The target is an HTH gntR-type domain-containing protein from Oceanidesulfovibrio indonesiensis: MAAFRKGATMALERESGLPLWRQVHGILLKEINGGVYRPGERLPSESSLSRRFRVARHTIRRALRSLQEAGVVRTERGRGSIIRDEV

The starting design is an 81-residue minibinder: SPEAAELLWSLALAVAKEARRRADRLFGRRRARRVQARIRRIYIRFLARGLGEDLTPEQARAEVERLRAEFLRAIEEEARR

A model of the two together, with the target as the first chain:
């Protein structure tokens, strides 16, 4: 998947005034849109995302919950987040 | 501005949730899933544009109104099938 490189370099802006969970939500959406994560794939775990973004787990949990509420992901057995298919 | 960005995100999520609920109320499971997939695509593309930092609150509201119209159009198209 050759298109991953540019989307993977996005970083949080801790002084931007936007809550960190919203920034995580937006970065993940840009990555999904850019093909870093494909429909049907599982997102990395809360622990992995927490380490990647250097934010508390509750921040990741809130971001993932908002993605679920928007219909972008679904929760599967074992609390994983699966990107919903476009069809 | 931070205020406009917060407004954009809050409203975009709210209208997406509302559109998804409307689809569930109007259609059976199969048709609702089809509309949900369209709503999902519209939402992802809207937020991937990276709006918010350079908007005024009024511009943010206008963008969300356009988003809401796209959702309603998706519902109307399914209703005509």
């Amino acid at each position: 998947m050759a298109a991953f490189r540019k989307g993977a370099t996005m970083a949080l802006e801790r002084e931007s005034g936007l809550p960190l969970w919203r920034q995580v939500h937006g970065i993940l959406l840009k990555e999904i849109n850019g093909g870093v994560y494909r429909p049907g794939e599982r997102l990395p775990s809360e622990s992995s995302l927490s380490r990647r973004f250097r934010v508390a787990r509750h921040t990741i949990r809130r971001a993932l919950r908002s993605l679920q509420e928007a219909g972008v992901v679904r929760t599967e057995r074992g609390r994983g987040s699966i990107i919903r298919d476009e069809v | 501005s931070p205020e406009a960005a917060e407004l954009l995100w809050s409203l975009a999520l709210a209208v997406a949730k509302e559109a998804r609920r409307r689809a569930d109320r109007l259609f059976g499971r199969r048709r609702a899933r089809r509309v949900q997939a369209r709503i999902r695509r519209i939402y992802i593309r809207f937020l991937a544009r990276g709006l918010g930092e350079d908007l005024t609150p009024e511009q943010a509201r206008a963008e969300v109104e356009r988003l809401r119209a796209e959702f309603l159009r998706a519902i109307e198209e399914e209703a005509r099938r």

The site runs from target R22 to N33 along one helix, across E69 to V72, and out to the tail at R84 to V87. The binder covers it with its first two helices. Every structure and outcome here is a computed prediction, untested at the bench. Each round makes swaps in the template, meaning the best binder so far, and target residues are labelled as such.

Q: Should the E6F, A37L variant be considered a downgrade from the template?

A: Yes, a large predicted downgrade, with no reliable placement on the target. E6, in helix 1, forms a salt bridge with target R22 that phenylalanine cannot keep. A37, in helix 2, rests against target E86 and V87, where leucine needs more room. Either swap could be responsible.

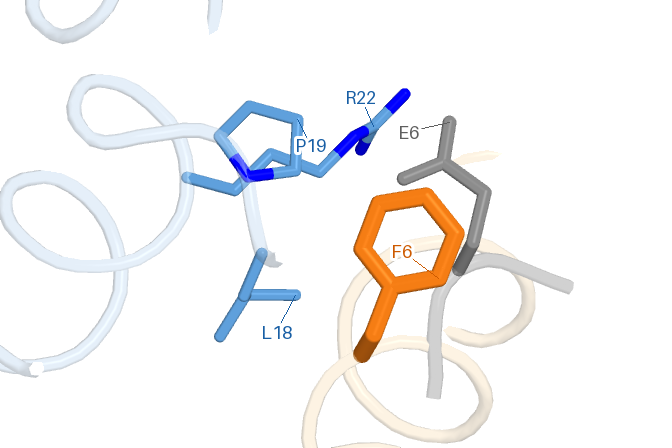
E6F beside target L18, P19 and R22, with the old side chain gray, the new one orange and target residues blue. The close-ups each come from a single predicted structure, whose polar contacts are dashed; the discussion ignores those that don't recur across predictions.

Q: For binding, is K17Y with I44R an upgrade or a downgrade?

A: A steep predicted downgrade, and the binding mode becomes uncertain. K17, in helix 1, gives up its salt bridge to target E69. I44, in helix 2, sits against target L29, N33 and V72, a largely greasy patch that probably suits a charged arginine poorly.

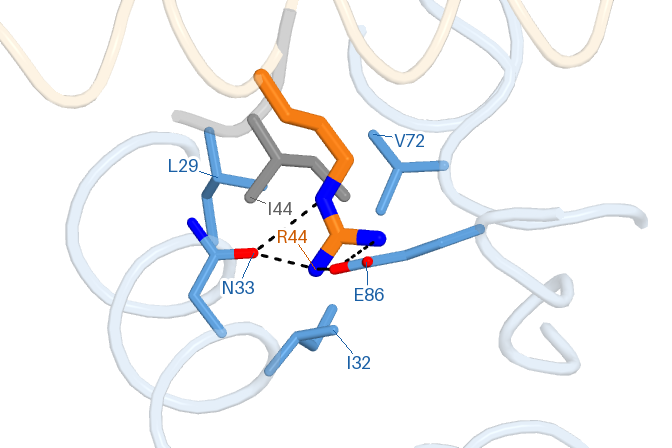
I44R with target L29, I32, N33, V72 and E86.

Q: Is K17Y alone predicted to improve on the template?

A: No, it is a step backward, again without a trustworthy pose. Tyrosine cannot replace lysine's charge beside target E69, which may explain the loss. The previous pair fares worse still, suggesting that I44R adds harm of its own.

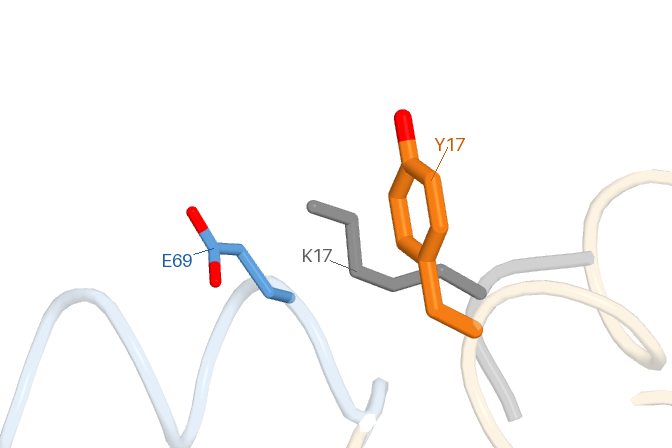
K17Y next to target E69.

Q: Suppose we swap in L51F. Would that be an upgrade?

A: Yes, a predicted upgrade, and F51 joins the template. This position lies in the loop after helix 2, and neither leucine nor phenylalanine touches the target consistently, so the contacts do not explain the gain.

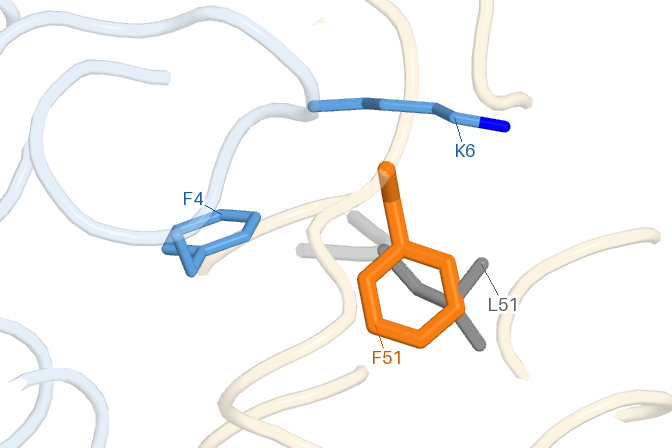
L51F with target F4 and K6.

Q: Would S10D improve our hit?

A: No, it is a predicted setback. S10, in helix 1, hydrogen-bonds to target R22, and aspartate turns that into a salt bridge. That looks attractive, but E6 already pairs with the same arginine, and a second acid nearby may cost more in repulsion and lost hydration than it returns.

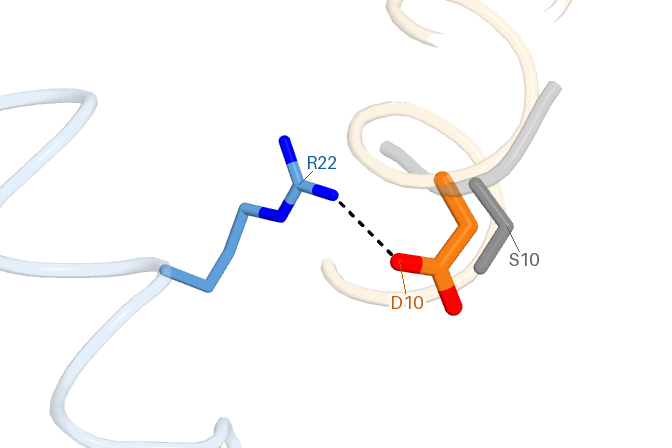
S10D beside target R22.

Q: Does R40E with E53R count as a downgrade?

A: Yes, a severe one in the prediction, leaving no dependable pose. R40, in helix 2, hydrogen-bonds to the backbone of target G71 and D85 and lies against target V72 and R84. Glutamate removes the like-charge pairing with R84, but cannot donate those hydrogen bonds. Loop residue E53 only grazes target M1 and R5, making R40E the likelier culprit, though neither is tested alone.

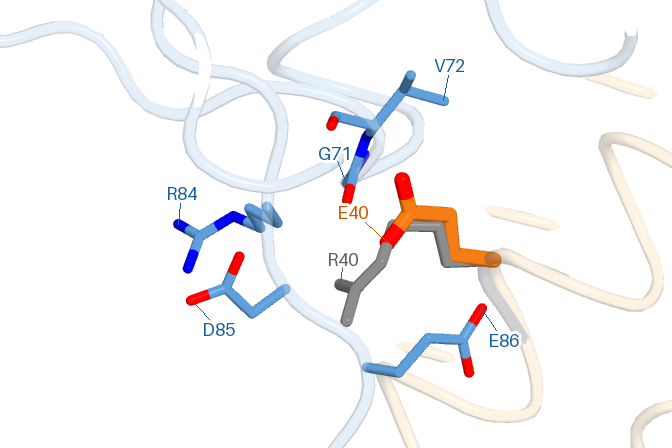
R40E, with the variant laid onto the earlier design's pose, among target G71, V72, R84, D85 and E86.

Q: Is K17N an upgrade or a downgrade?

A: A large predicted downgrade, with the binder's position left in doubt. Asparagine is polar, but short and neutral. Together with K17Y, this suggests that target E69 favors lysine's combination of reach and positive charge.

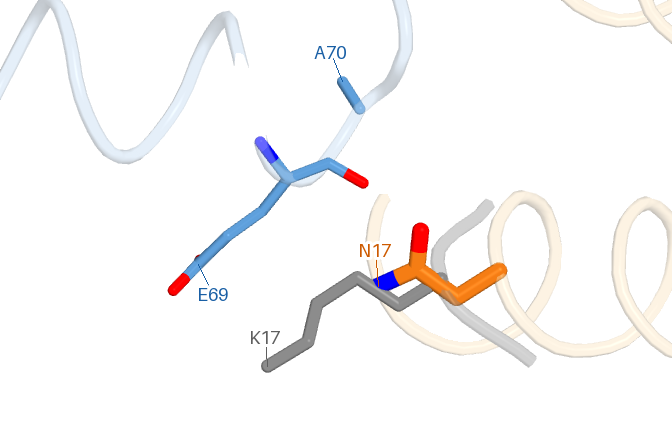
K17N with target E69 and A70.

Q: Is A37R with F51Y predicted to be an improvement?

A: No, a long step backward. Arginine at 37 touches target E86 as well as V87, which alanine already meets, but forms no salt bridge, and the binder's R34 loses touch with target V87. Y51, like F51, finds no lasting partner. These modest changes do not account for so large a drop.

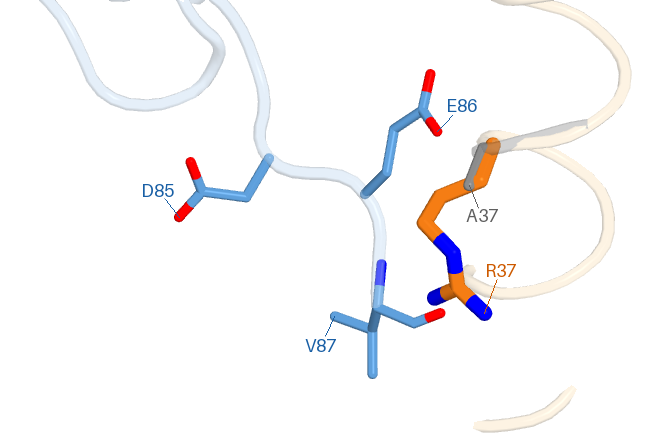
A37R near target D85, E86 and V87.

Q: Suppose we try E6A. Would binding benefit?

A: No, this is a predicted downgrade. E6 lies against target P19 and R22 and pairs with the arginine's charge, whereas alanine just brushes target L18 and R22. Elsewhere, R34 leaves target V87 and R20 moves away from the like charge of target R84. The missing salt bridge is the simplest explanation.

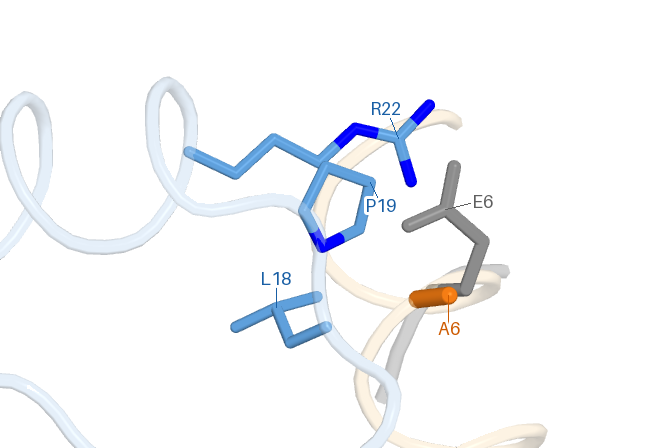
E6A with target L18, P19 and R22.

Q: Would A37Y with Y43M improve our hit?

A: No, it is a major predicted setback, and no convincing complex emerges. Y43, in helix 2, hydrogen-bonds to target H25 and nestles among target L29, A70 and V72. Methionine keeps the greasiness but loses both ring and hydroxyl. Tyrosine at 37 also adds bulk beside target V87, so the blame cannot be assigned.

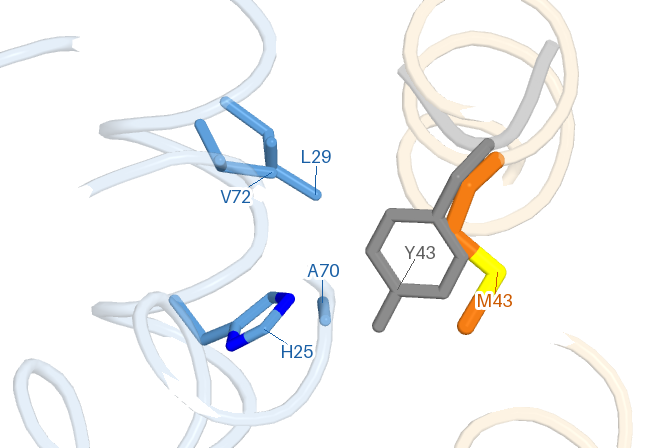
Y43M among target H25, L29, A70 and V72.

Q: Should R34I with E53Q be considered a downgrade?

A: No, the prediction is essentially a lateral move, and the template stays. R34, in helix 2, leans on target V87, which isoleucine only skims. Glutamine at 53 drops the faint contact with target M1 and R5. Both positions seem peripheral in this template.

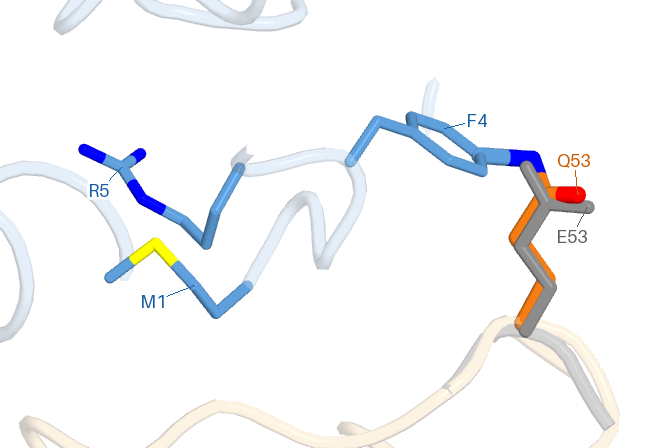
E53Q with target M1, F4 and R5.

Q: Which way does R20S with I44T move binding?

A: Sharply down in the prediction, with no settled pose. R20, in helix 1, hydrogen-bonds to the backbone of target E69 and covers target A70 and G71, probably beyond serine's reach. Threonine keeps the branching of I44 but offers target N33 and V72 a smaller, more polar surface. Either loss could matter.

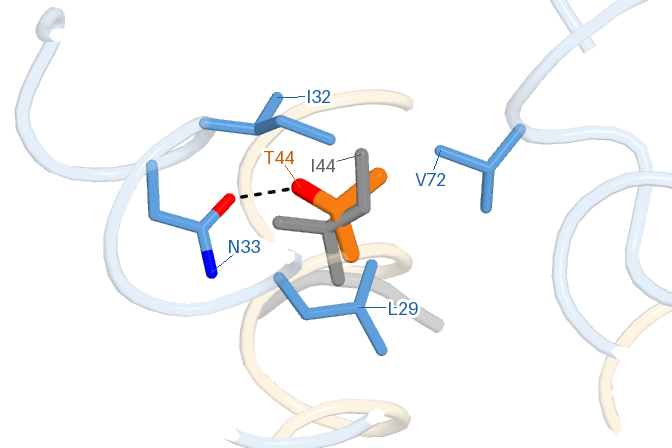
I44T with target L29, I32, N33 and V72.

Q: Is S10R with R45M predicted to beat the template?

A: No, it falls far behind, and its placement is unreliable. S10R replaces a hydrogen-bond partner of target R22 with a bulky like charge. R45, in helix 2, hardly reaches target N33, so suspicion falls on S10R, without proof.

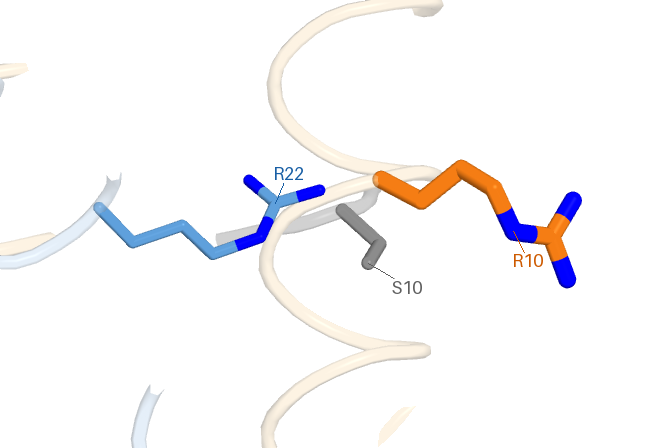
S10R beside target R22.

Q: Suppose we swap in just I44L. Would that be an upgrade?

A: No, a large predicted downgrade, with no credible pose. Leucine matches isoleucine in size and greasiness but branches one carbon farther out. The fit against target N33 and V72 appears to depend on exact shape, consistent with the poor showing of the variants carrying arginine or threonine here.

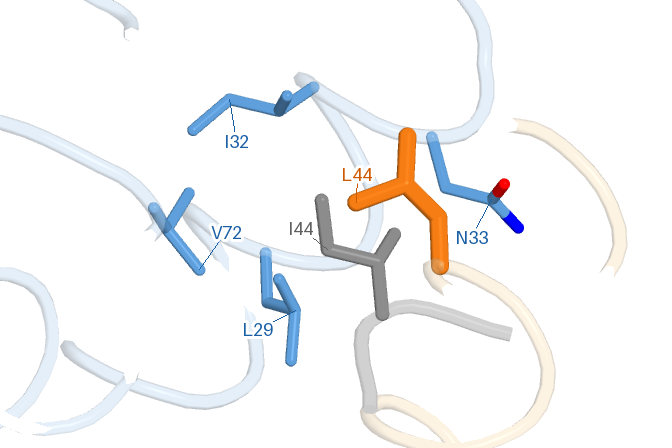
I44L with target L29, I32, N33 and V72.

Q: Would P2A with W9M improve our hit?

A: Yes, a large predicted improvement, and both swaps enter the template. Near the start of helix 1, P2 only grazes target S16, while alanine settles against target G17. W9 spans target F4, L18, R22, H25 and G26, and methionine keeps F4, L18 and R22.

Elsewhere, L13 gains contact with target E69, while S10 loses its hydrogen bond to target R22 and R34 leaves target V87. A slimmer, more flexible residue at 9 may let the helix seat better, but neither swap can be credited alone.

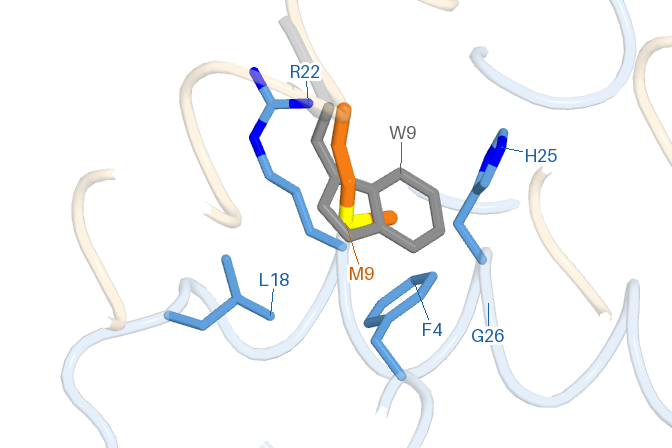
W9M among target F4, L18, R22, H25 and G26.

Q: Is F51R a downgrade from this template?

A: No, it is predicted to be a sideways move and is not kept. F51 now shares a backbone-to-backbone hydrogen bond with target F4. Arginine instead forms a salt bridge with target E13 and touches target L18 and Q23. A5 gains target L18 and K17 regains its salt bridge to target E69, but M9 loses target F4 and E53 loses its salt bridge to target R5. The gains and losses seem to cancel.

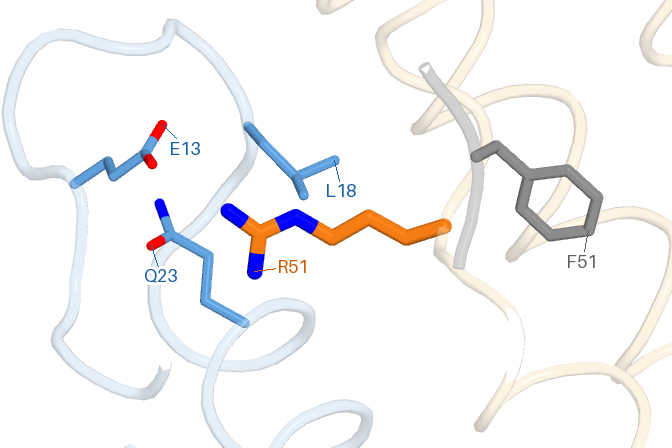
F51R, with the old binder laid onto the new pose, beside target E13, L18 and Q23.

Q: Is R45L an upgrade or a downgrade?

A: Neither, as the predicted outcome is about level, so R45 stays. Both side chains make only glancing contact with target N33, which probably leaves little to gain or lose.

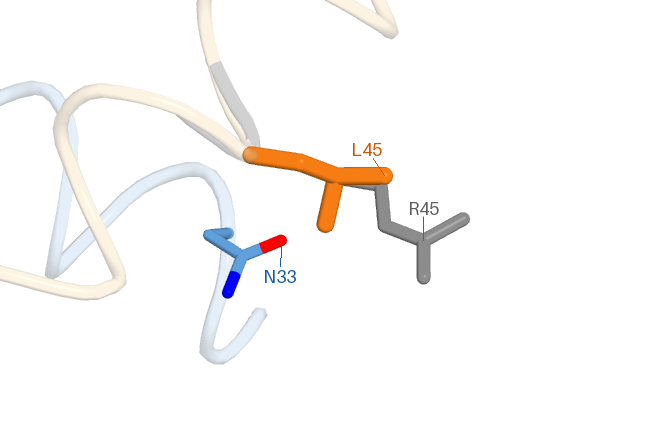
R45L next to target N33.

The best design carries P2A, W9M and L51F, has a confidently modelled interface, and is predicted to be far better than the start: SAEAAELLMSLALAVAKEARRRADRLFGRRRARRVQARIRRIYIRFLARGFGEDLTPEQARAEVERLRAEFLRAIEEEARR

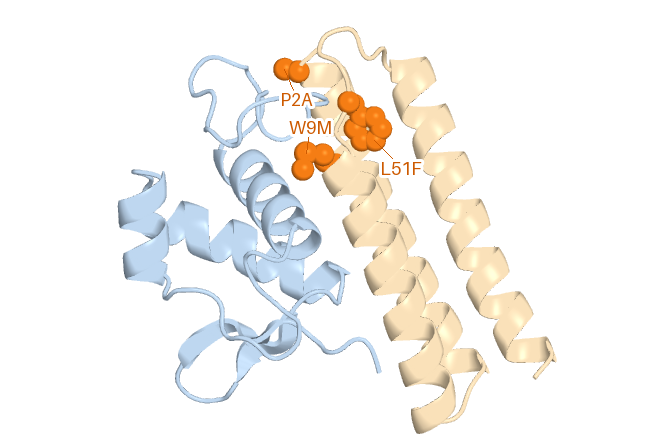
The whole final complex, with the target pale blue, the binder pale orange and side chains that differ from the start as orange spheres.

So what does this target want? The predictions favor a closely fitted hydrophobic center, with I44 against target N33 and V72, where even leucine is a poor substitute. Next to it, Y43 hydrogen-bonds to target H25, while L13, L47 and A48 cover target A70, L29 and N33 respectively, though those three are never varied.

Around that center, the predictions favor long charged side chains: E6 for target R22 and K17 for target E69, although the latter salt bridge is absent from the final model. R40, bonding to the backbone of target G71 and D85, and R20, over target A70 and G71, also look worth keeping, but like Y43 they are changed only in paired swaps. Toward the target's N-terminus, the favored combination is A2 with M9, plus phenylalanine at 51, where arginine does about as well.

The predictions argue against putting a charge at 10 or bulk at 37, though the evidence for arginine at 10 and for every swap at 37 comes from pairs. Positions 34, 45 and 53 look more forgiving. Added contacts are no guarantee here: a new salt bridge at 10 comes with a worse prediction, while a residue at 9 that touches less of the target belongs to the best design.